Student: Which surface of the target, a DinB family protein from Actinomycetes, does this nanobody cover?

The target sequence is: MVAESGSGSGTGADDVVDPEKDLLNRYLRKARRELLGTLDGLSEEEVRRPVVRTGTNLLGLVKHVASVEIEYFGLVFGRPGPALPWMDDREETNADMWVPADVPRTDVLALQARSVVIAEATIAELPLDAVGLVPWWGDRGDVTLRQVLVHVIAEVARHAGHADVVRELLDGRAGHGDGNLAPLDDDAWAVHRARLADAATEAGRRWPGGPDSGGFDGSDESDGGAA

The starting nanobody is: QVQLQESGGGLVQPGGSLRLSCAASGFISSNAILSWVRQAPGEGREWVSSIIVKGGKTFYAKSVKGRFTIARDNVKNTLYLLMDSLKSDDTAVYYCAKYEYSGYKRTDSWGQGTQVTVSS

Predicted structure:
């Protein structure tokens, strides 16, 4: 139960525009939108369904990213956020990567919304060279807000990419930022995939050793040496 | 295990001052963050101030900056909150909290709270 603090009140004296900070915050907002958009139109079961070996799932990624933002923009700069029981060392491994059946999607989305409030307040109130502490980084834990922004942007964008692939595995809908996907119909995509499969098979025939191929033993004169 | 016990609360008139104490029993890691958090009746918890044990850097909520001072006595293992220019809006139960990391996992420890009442 945190983050209802008065930190959300106006920041009048701190209203000086910083173009670098504005740019970084725009990229963070974009990454969040891309991640959250992958949930659109899916049921409670679909947003939690494990479709890859490690169980990575859409709602779990949202919970994880929200937790990351709360920690990095909250406590790292001395501003404790809401309790995150799944981050307690008494919780199970990977508890931050999935959502139990008795927790509705709306609670996870509320957590995510709180994470944005915390992040936006810290970003608005502190200069980019403000110093914080990331305790789990050990000796490298002295950080700046600039560094944290870059780190979190990379983290959220990476997970948005994971979510795009998971979404496609769930229902075939391709994820993409701003409509970068070619406007092909299902038949054209099938032809494209067949072409890719043929190329992959042929490449395997041409280069059967790959990076792990065995070396030629130089003791044999009859080496049929290619290229 | 670290236990936290607050003291120093009470009834004070507007404009008055109080010093809260939080005695810690046991070791406090250099990775810990110590905080004061308050809760007014019918409201959620509100962060007030923090000190990072490593290096002693302090942070304040906007609502208290310039009026409150957080300090730590490493020898006595005690956290303080010096509260000046108190207002009725400062009326709350004040909790001492410790946030400590083991790897990526955070453990939160809380005291029982001490009541501060600002009333004329």
């Amino acid at each position: 139960m945190v983050a209802e603090s008065g930190s959300g009140s106006g920041t009048g004296a701190d209203d000086v525009v910083d173009p670098e900070k504005d740019l970084l915050n725009r990229y963070l907002r974009k990454a969040r939108r891309e991640l959250l958009g992958t949930l659109d139109g899916l049921s409670e079961e679909e947003v939690r369904r494990p479709v890859v070996r490690t169980g990575t799932n859409l709602l779990g990624l949202v919970k994880h990213v929200a937790s990351v933002e709360i920690e990095y923009f909250g406590l790292v700069f001395g501003r404790p956020g809401p309790a995150l029981p799944w981050m307690d060392d008494r919780e199970e491994t990977n508890a931050d990567m999935w959502v139990p059946a008795d927790v509705p999607r709306t609670d996870v989305l509320a957590l995510q919304a709180r994470s944005v409030v915390i992040a936006e307040a810290t970003i608005a109130e502190l200069p980019l060279d403000a110093v914080g502490l990331v305790p789990w980084w050990g000796d490298r834990g002295d950080v700046t807000l600039r560094q944290v922004l870059v780190h979190v942007i990379a983290e959220v964008a990476r997970h948005a990419g994971h979510a795009d692939v998971v979404r496609e595995l769930l229902d075939g809908r391709a994820g993409h930022g701003d409509g970068n996907l070619a406007p092909l119909d299902d038949d054209a995509w099938a032809v494209h995939r067949a072409r890719l499969a043929d190329a992959a098979t042929e490449a395997g025939r041409r280069w059967p050793g790959g990076p792990d191929s065995g070396g030629f033993d130089g003791s044999d004169e009859s080496d049929g040496g290619a290229a | 295990q670290v236990q936290l016990q607050e003291s120093g609360g009470g009834l004070v008139q507007p404009g008055g001052s109080l010093r809260l104490s939080c005695a810690a029993s046991g070791f406090i890691s250099s990775n810990a963050i110590l905080s004061w958090v308050r809760q007014a009746p019918g409201e959620g918890r509100e962060w007030v101030s923090s000190i990072i044990v490593k290096g002693g850097k302090t942070f304040y909520a906007k609502s208290v900056k310039g009026r409150f001072t957080i300090a730590r006595d490493n020898v006595k293992n005690t956290l303080y909150l010096l509260m000046d220019s108190l207002k009725s809006d400062d009326t709350a139960v004040y909790y001492c909290a410790k946030y400590e990391y083991s790897g990526y996992k955070r453990t939160d420890s809380w005291g029982q709270g001490t009541q501060v009442t600002v009333s004329s």

Tutor: The patch to consider combines helices, loops and short strands, with hydrophobic side chains among charged ones, although the starting nanobody has no reliable placement. Every structure and binding effect here is computed rather than measured. Numbering runs sequentially along each chain, and each mutant is compared with the parent, the best design so far.

Student: What about S35N in the nanobody's CDR1, with R106G in CDR3?

Tutor: Neither old residue has contacts we can trust. Computed binding goes down, and the mutant's placement is also uncertain, so no structural reason emerges.

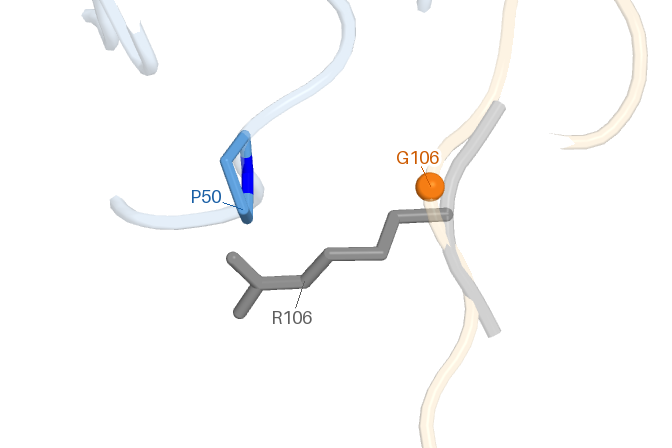
R106G near target Pro50, with the parent overlaid on the mutant's pose, the old side chain gray, the new one orange and target residues blue. In every panel, a dashed line is a polar contact in that particular model; the description keeps to bonds found in a majority of the models.

Student: And Y101P in CDR3?

Tutor: The tyrosine's partners are unknown in this parent. The mutant underperforms in silico and remains unplaced. Proline restricts the backbone, but that is only a possible cause.

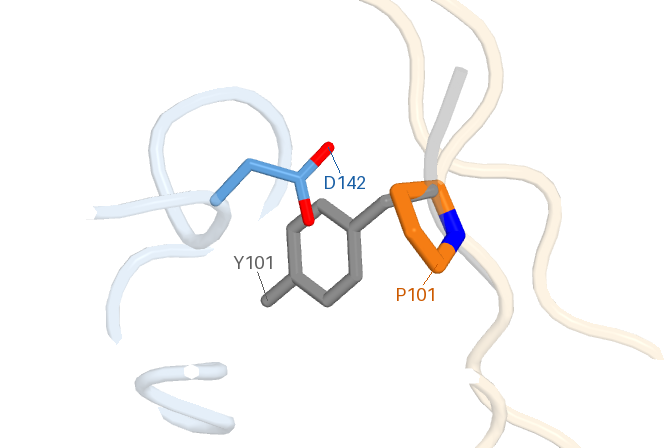
Y101P near target Asp142, with the parent overlaid on the mutant's pose.

Student: What does S50Q do in CDR2?

Tutor: The serine has no dependable contacts, and replacing it with the longer glutamine is predicted to be deleterious. No credible interface appears to explain why.

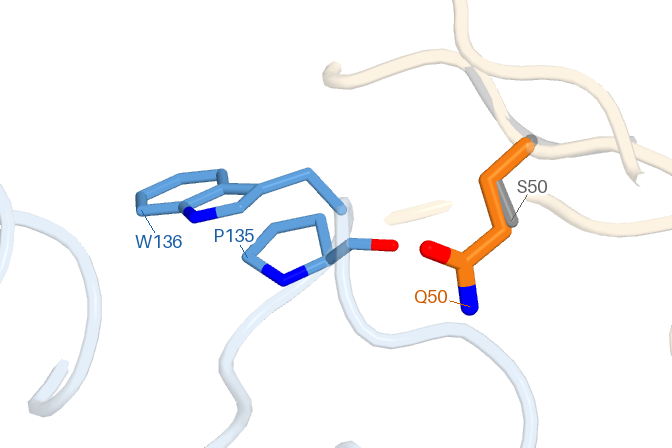
S50Q near target Pro135 and Trp136, in the mutant's pose.

Student: And S50W?

Tutor: Starting from the same unplaced serine, predicted affinity falls. Both replacements are larger, so size may matter, but the pose stays uncertain.

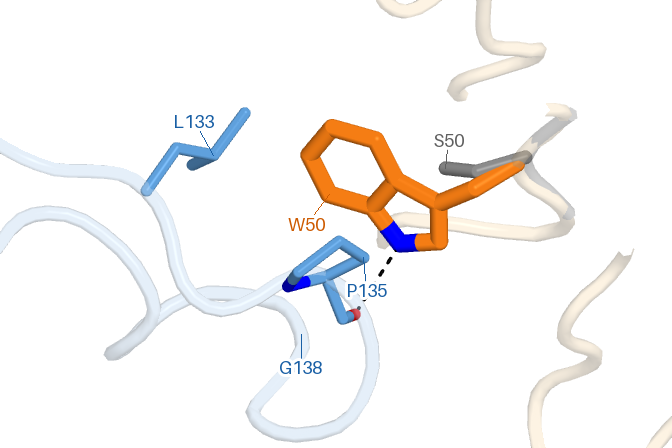
S50W near target Leu133, Pro135 and Gly138, in the mutant's pose.

Student: How about N31R in CDR1 with R106Y in CDR3?

Tutor: Neither original side chain has an assignable partner. The pair is expected to reduce affinity, with no trustworthy pose and no way to separate their effects.

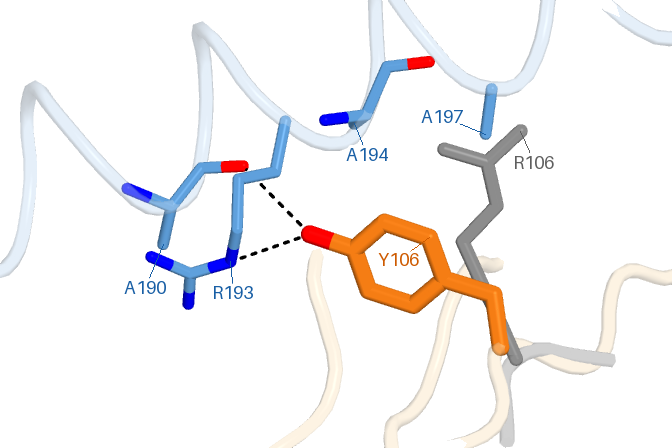
R106Y near target Ala190, Arg193, Ala194 and Ala197, in the mutant's pose.

Student: What happens with K105L in CDR3?

Tutor: The lysine's contacts are undetermined, and computed binding goes down. Leucine removes a positive charge, but the structure is too uncertain to say whether that matters.

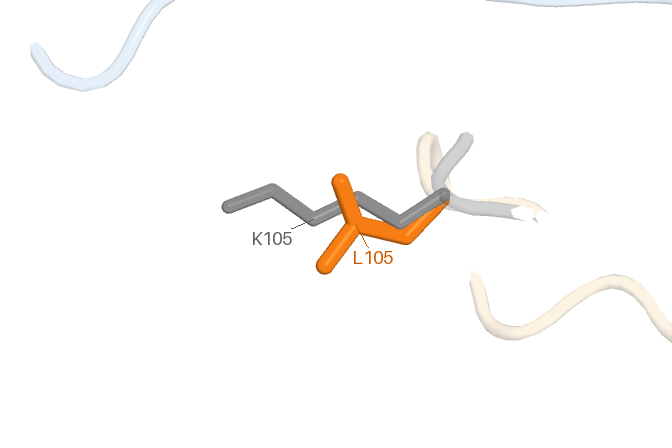
K105L in the mutant's pose, with no target residue close enough to draw.

Student: And K105F with T107A, in the same loop?

Tutor: Again, the old contacts are unknown. This mutant underperforms in silico, with no settled pose to explain it. The starting design remains the parent.

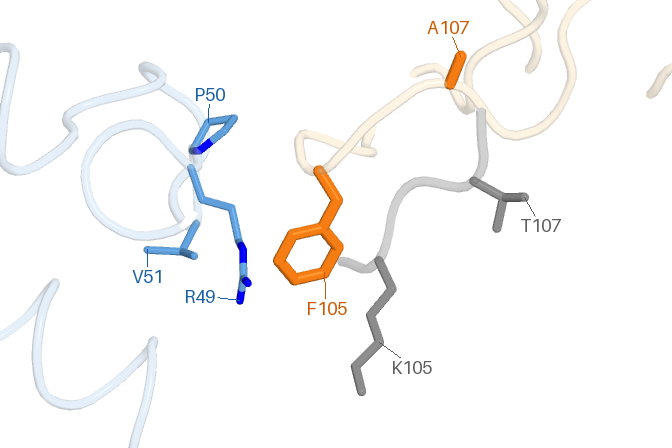
K105F and T107A near target Arg49, Pro50 and Val51, in the mutant's pose.

Student: What about G55N in CDR2?

Tutor: The glycine has no established partner. Predicted affinity rises, and this mutant becomes the parent. The nanobody now takes a credible pose, with its Asn55 grazing target Val131, Gly132 and Asp142. A small amide may suit this strand region, although such light contacts explain little.

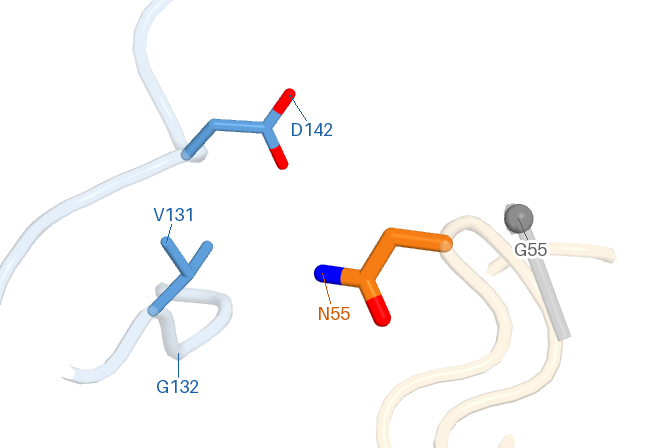
G55N beside target Val131, Gly132 and Asp142.

Student: How does G103D in CDR3 fare?

Tutor: This glycine just brushes target Trp136. Computed binding goes down sharply, and the pose becomes unreliable. There may be little tolerance for added bulk or charge beside that ring.

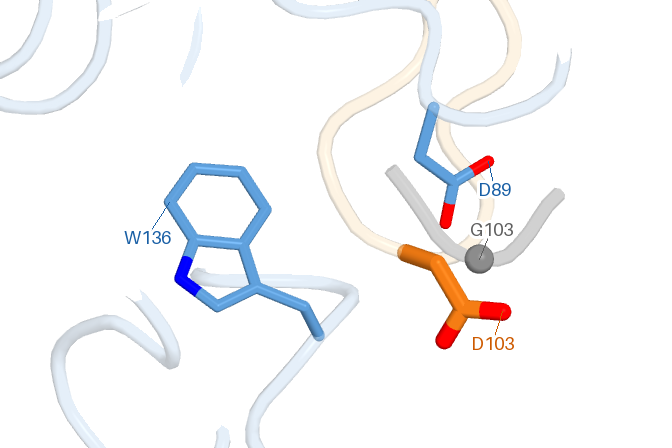
G103D overlaid on the parent's pose, near target Asp89 and Trp136.

Student: And K54R in CDR2?

Tutor: The lysine rests against target Leu133. The change is expected to enhance affinity greatly, and it is carried forward. Arginine keeps that contact, hydrogen-bonds to the backbone of target Gly138 and Asp139, and forms a salt bridge with target Asp142. Both side chains are positive, so the likely advantage is the broad guanidinium group, which can reach several acceptors at once.

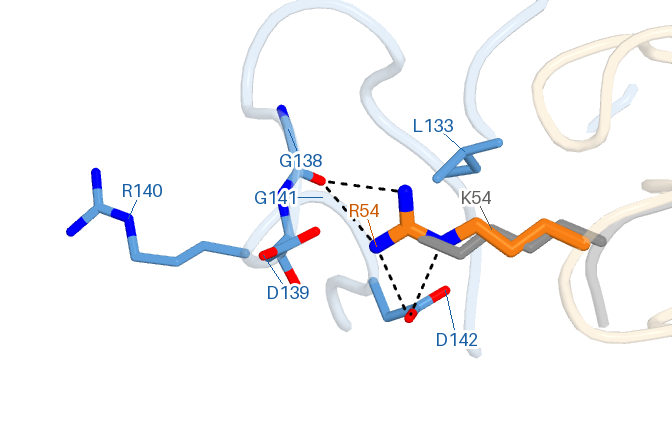
K54R beside target Leu133 and Gly138 through Asp142.

Student: What does Y99L do in CDR3?

Tutor: The tyrosine lies against target Leu75 and Pro80. Predicted affinity falls steeply, and no dependable pose remains. Leucine is hydrophobic too, so the ring's reach or flat face probably matters.

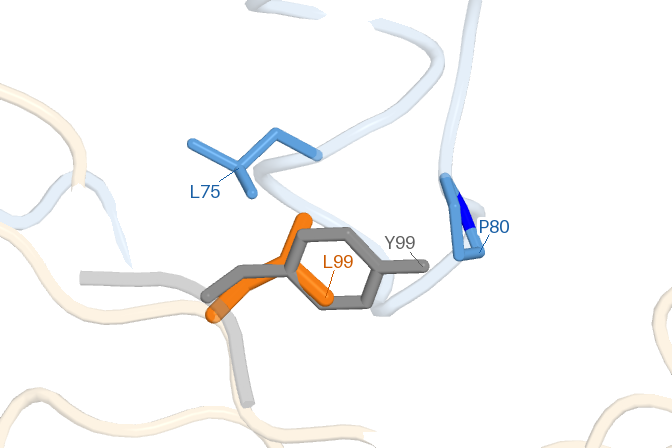
Y99L with target Leu75 and Pro80.

Student: And Y101H, further along that loop?

Tutor: In this parent, the tyrosine nestles against target Leu75, Pro135 and Trp136. The change is predicted to be strongly deleterious. Histidine keeps the proline and tryptophan contacts but loses the leucine, suggesting that a smaller, more polar ring cannot span this hydrophobic patch.

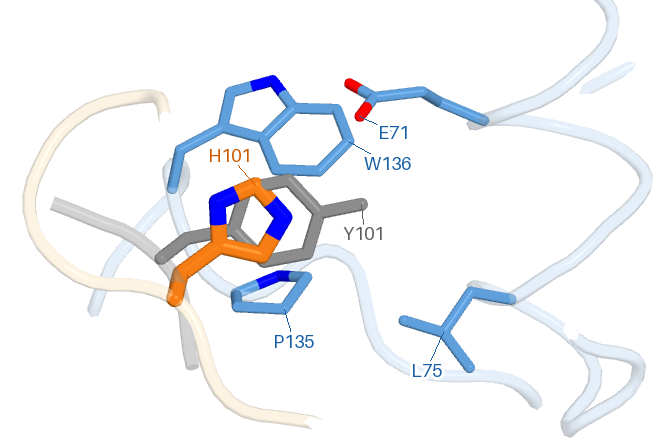
Y101H with target Glu71, Leu75, Pro135 and Trp136.

Student: What about F59L in CDR2 together with Y99Q?

Tutor: The phenylalanine contacts target Phe77, Gly78 and Leu126, while the tyrosine covers target Leu75 and Pro80. The mutant underperforms badly in silico and cannot be placed reliably. Losing two rings plausibly strips away packing, though neither change is isolated.

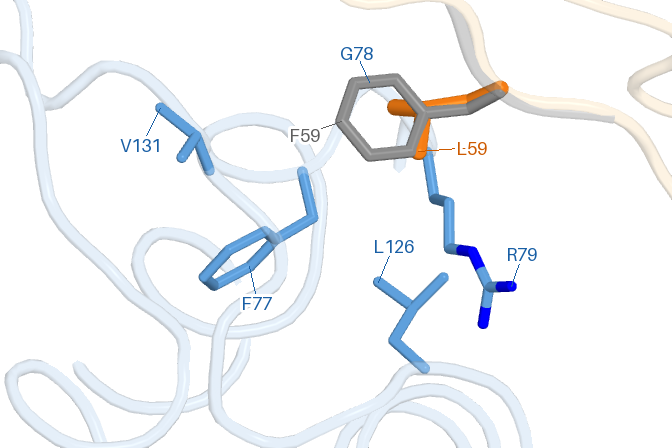
F59L overlaid on the parent's pose, near target Phe77, Gly78 and Leu126.

Student: And Y99W?

Tutor: The tyrosine again starts against target Leu75 and Pro80. The change is predicted to be neutral, so the parent stays. Tryptophan touches the same pair. Together with the leucine and glutamine mutants, this suggests that an aromatic face matters here, while extra size adds little.

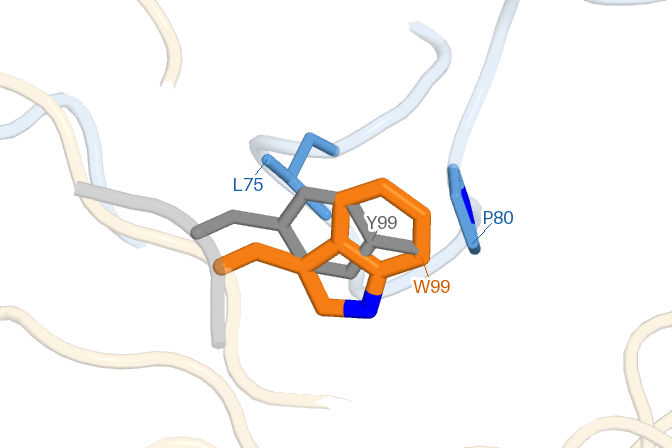
Y99W with target Leu75 and Pro80.

Student: How about N31T with Y101M?

Tutor: The asparagine lightly touches target Leu133 and Pro135, and the tyrosine spans target Leu75, Pro135 and Trp136. Computed binding goes down a long way, leaving the placement uncertain. Flexible methionine may be a poor substitute for the ring, but this pair cannot establish that.

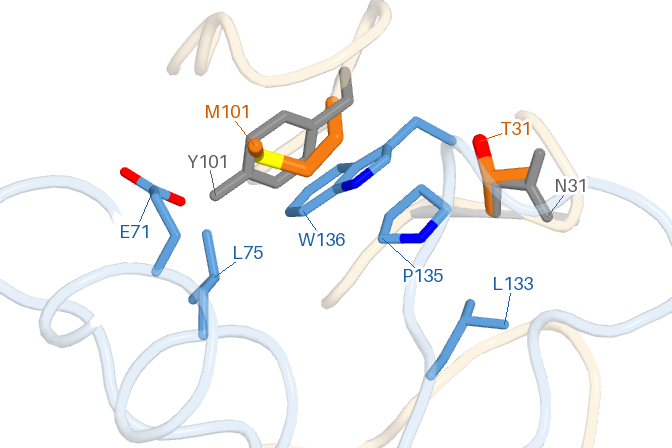
Y101M and N31T overlaid on the parent's pose, near target Leu75, Leu133, Pro135 and Trp136.

Student: And Y101H with R106F?

Tutor: The tyrosine has those same partners, and the arginine also leans on target Leu75. The pair is expected to reduce affinity severely, and no reliable contacts remain. Y101H is already costly alone, so the effect of R106F is unclear, except that it provides no rescue.

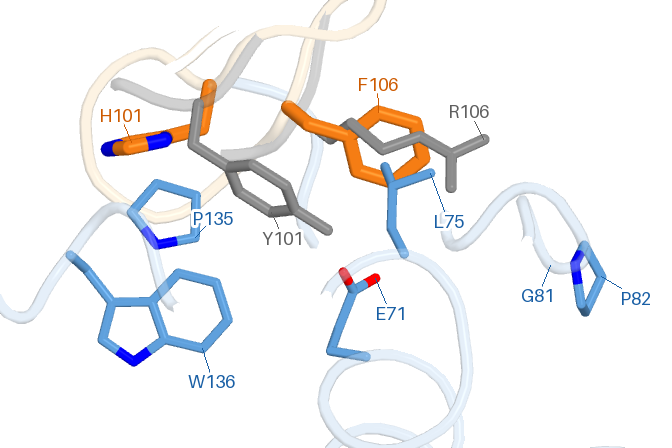
Y101H and R106F overlaid on the parent's pose, near target Leu75, Gly81, Pro135 and Trp136.

Student: What about N31T with K57S in CDR2?

Tutor: The asparagine skims target Leu133 and Pro135, and the lysine lies on target Val131. This mutant outperforms the parent in silico, and both changes are kept. Binder Thr31 sits against target Leu133, and binder Ser57 hydrogen-bonds to the backbone of target Val131. Elsewhere, binder Asn55 gains a hydrogen bond to the backbone of target Gly132, while binder Tyr104 gains contact with target Arg90 and a hydrogen bond to target Glu91. The loops may settle more closely, but neither change can take the credit alone.

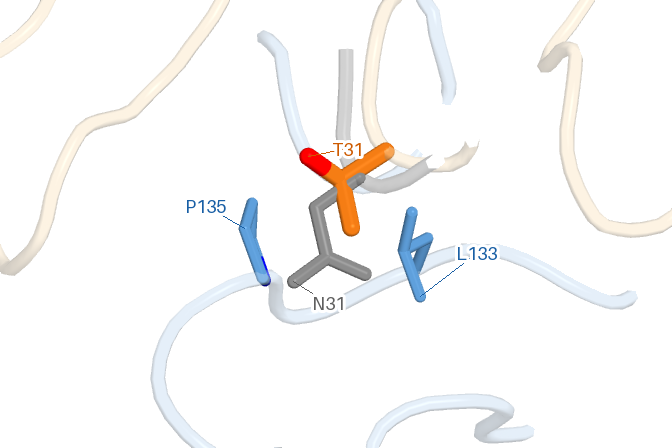
N31T beside target Leu133 and Pro135.

Student: Which design ranks highest overall?

Tutor: The one carrying N31T, K54R, G55N and K57S. It far outperforms the start in silico, and its interface is predicted with confidence.

Its sequence is: QVQLQESGGGLVQPGGSLRLSCAASGFISSTAILSWVRQAPGEGREWVSSIIVRNGSTFYAKSVKGRFTIARDNVKNTLYLLMDSLKSDDTAVYYCAKYEYSGYKRTDSWGQGTQVTVSS

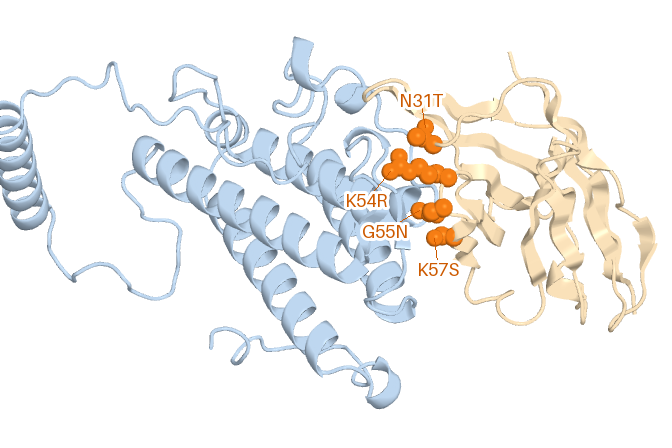
The whole final complex, with the target pale blue, the binder pale orange and side chains that differ from the start as orange spheres.

Student: So what does this target want from a binder?

Tutor: The predictions favor polar CDR2 side chains along the target's stretch from Val131 to Asp142. Binder Arg54 reaches both backbone and carboxylate there, while binder Asn55 hydrogen-bonds to target Gly132 and Asp142. Binder Ser57 and Thr31 are supported as a pair.

They also favor aromatic rings on the hydrophobic patches: tyrosine or tryptophan at binder position 99 against target Leu75 and Pro80, and tyrosine at 101 linking target Leu75 to Pro135 and Trp136. Binder Phe59, framework Trp47 and the small Ser50 gather around target Gly78, though their individual contributions are less certain.

They argue against shrinking or removing the rings at binder positions 99 and 101, against aspartate in place of binder Gly103 and, more tentatively, against enlarging binder Ser50.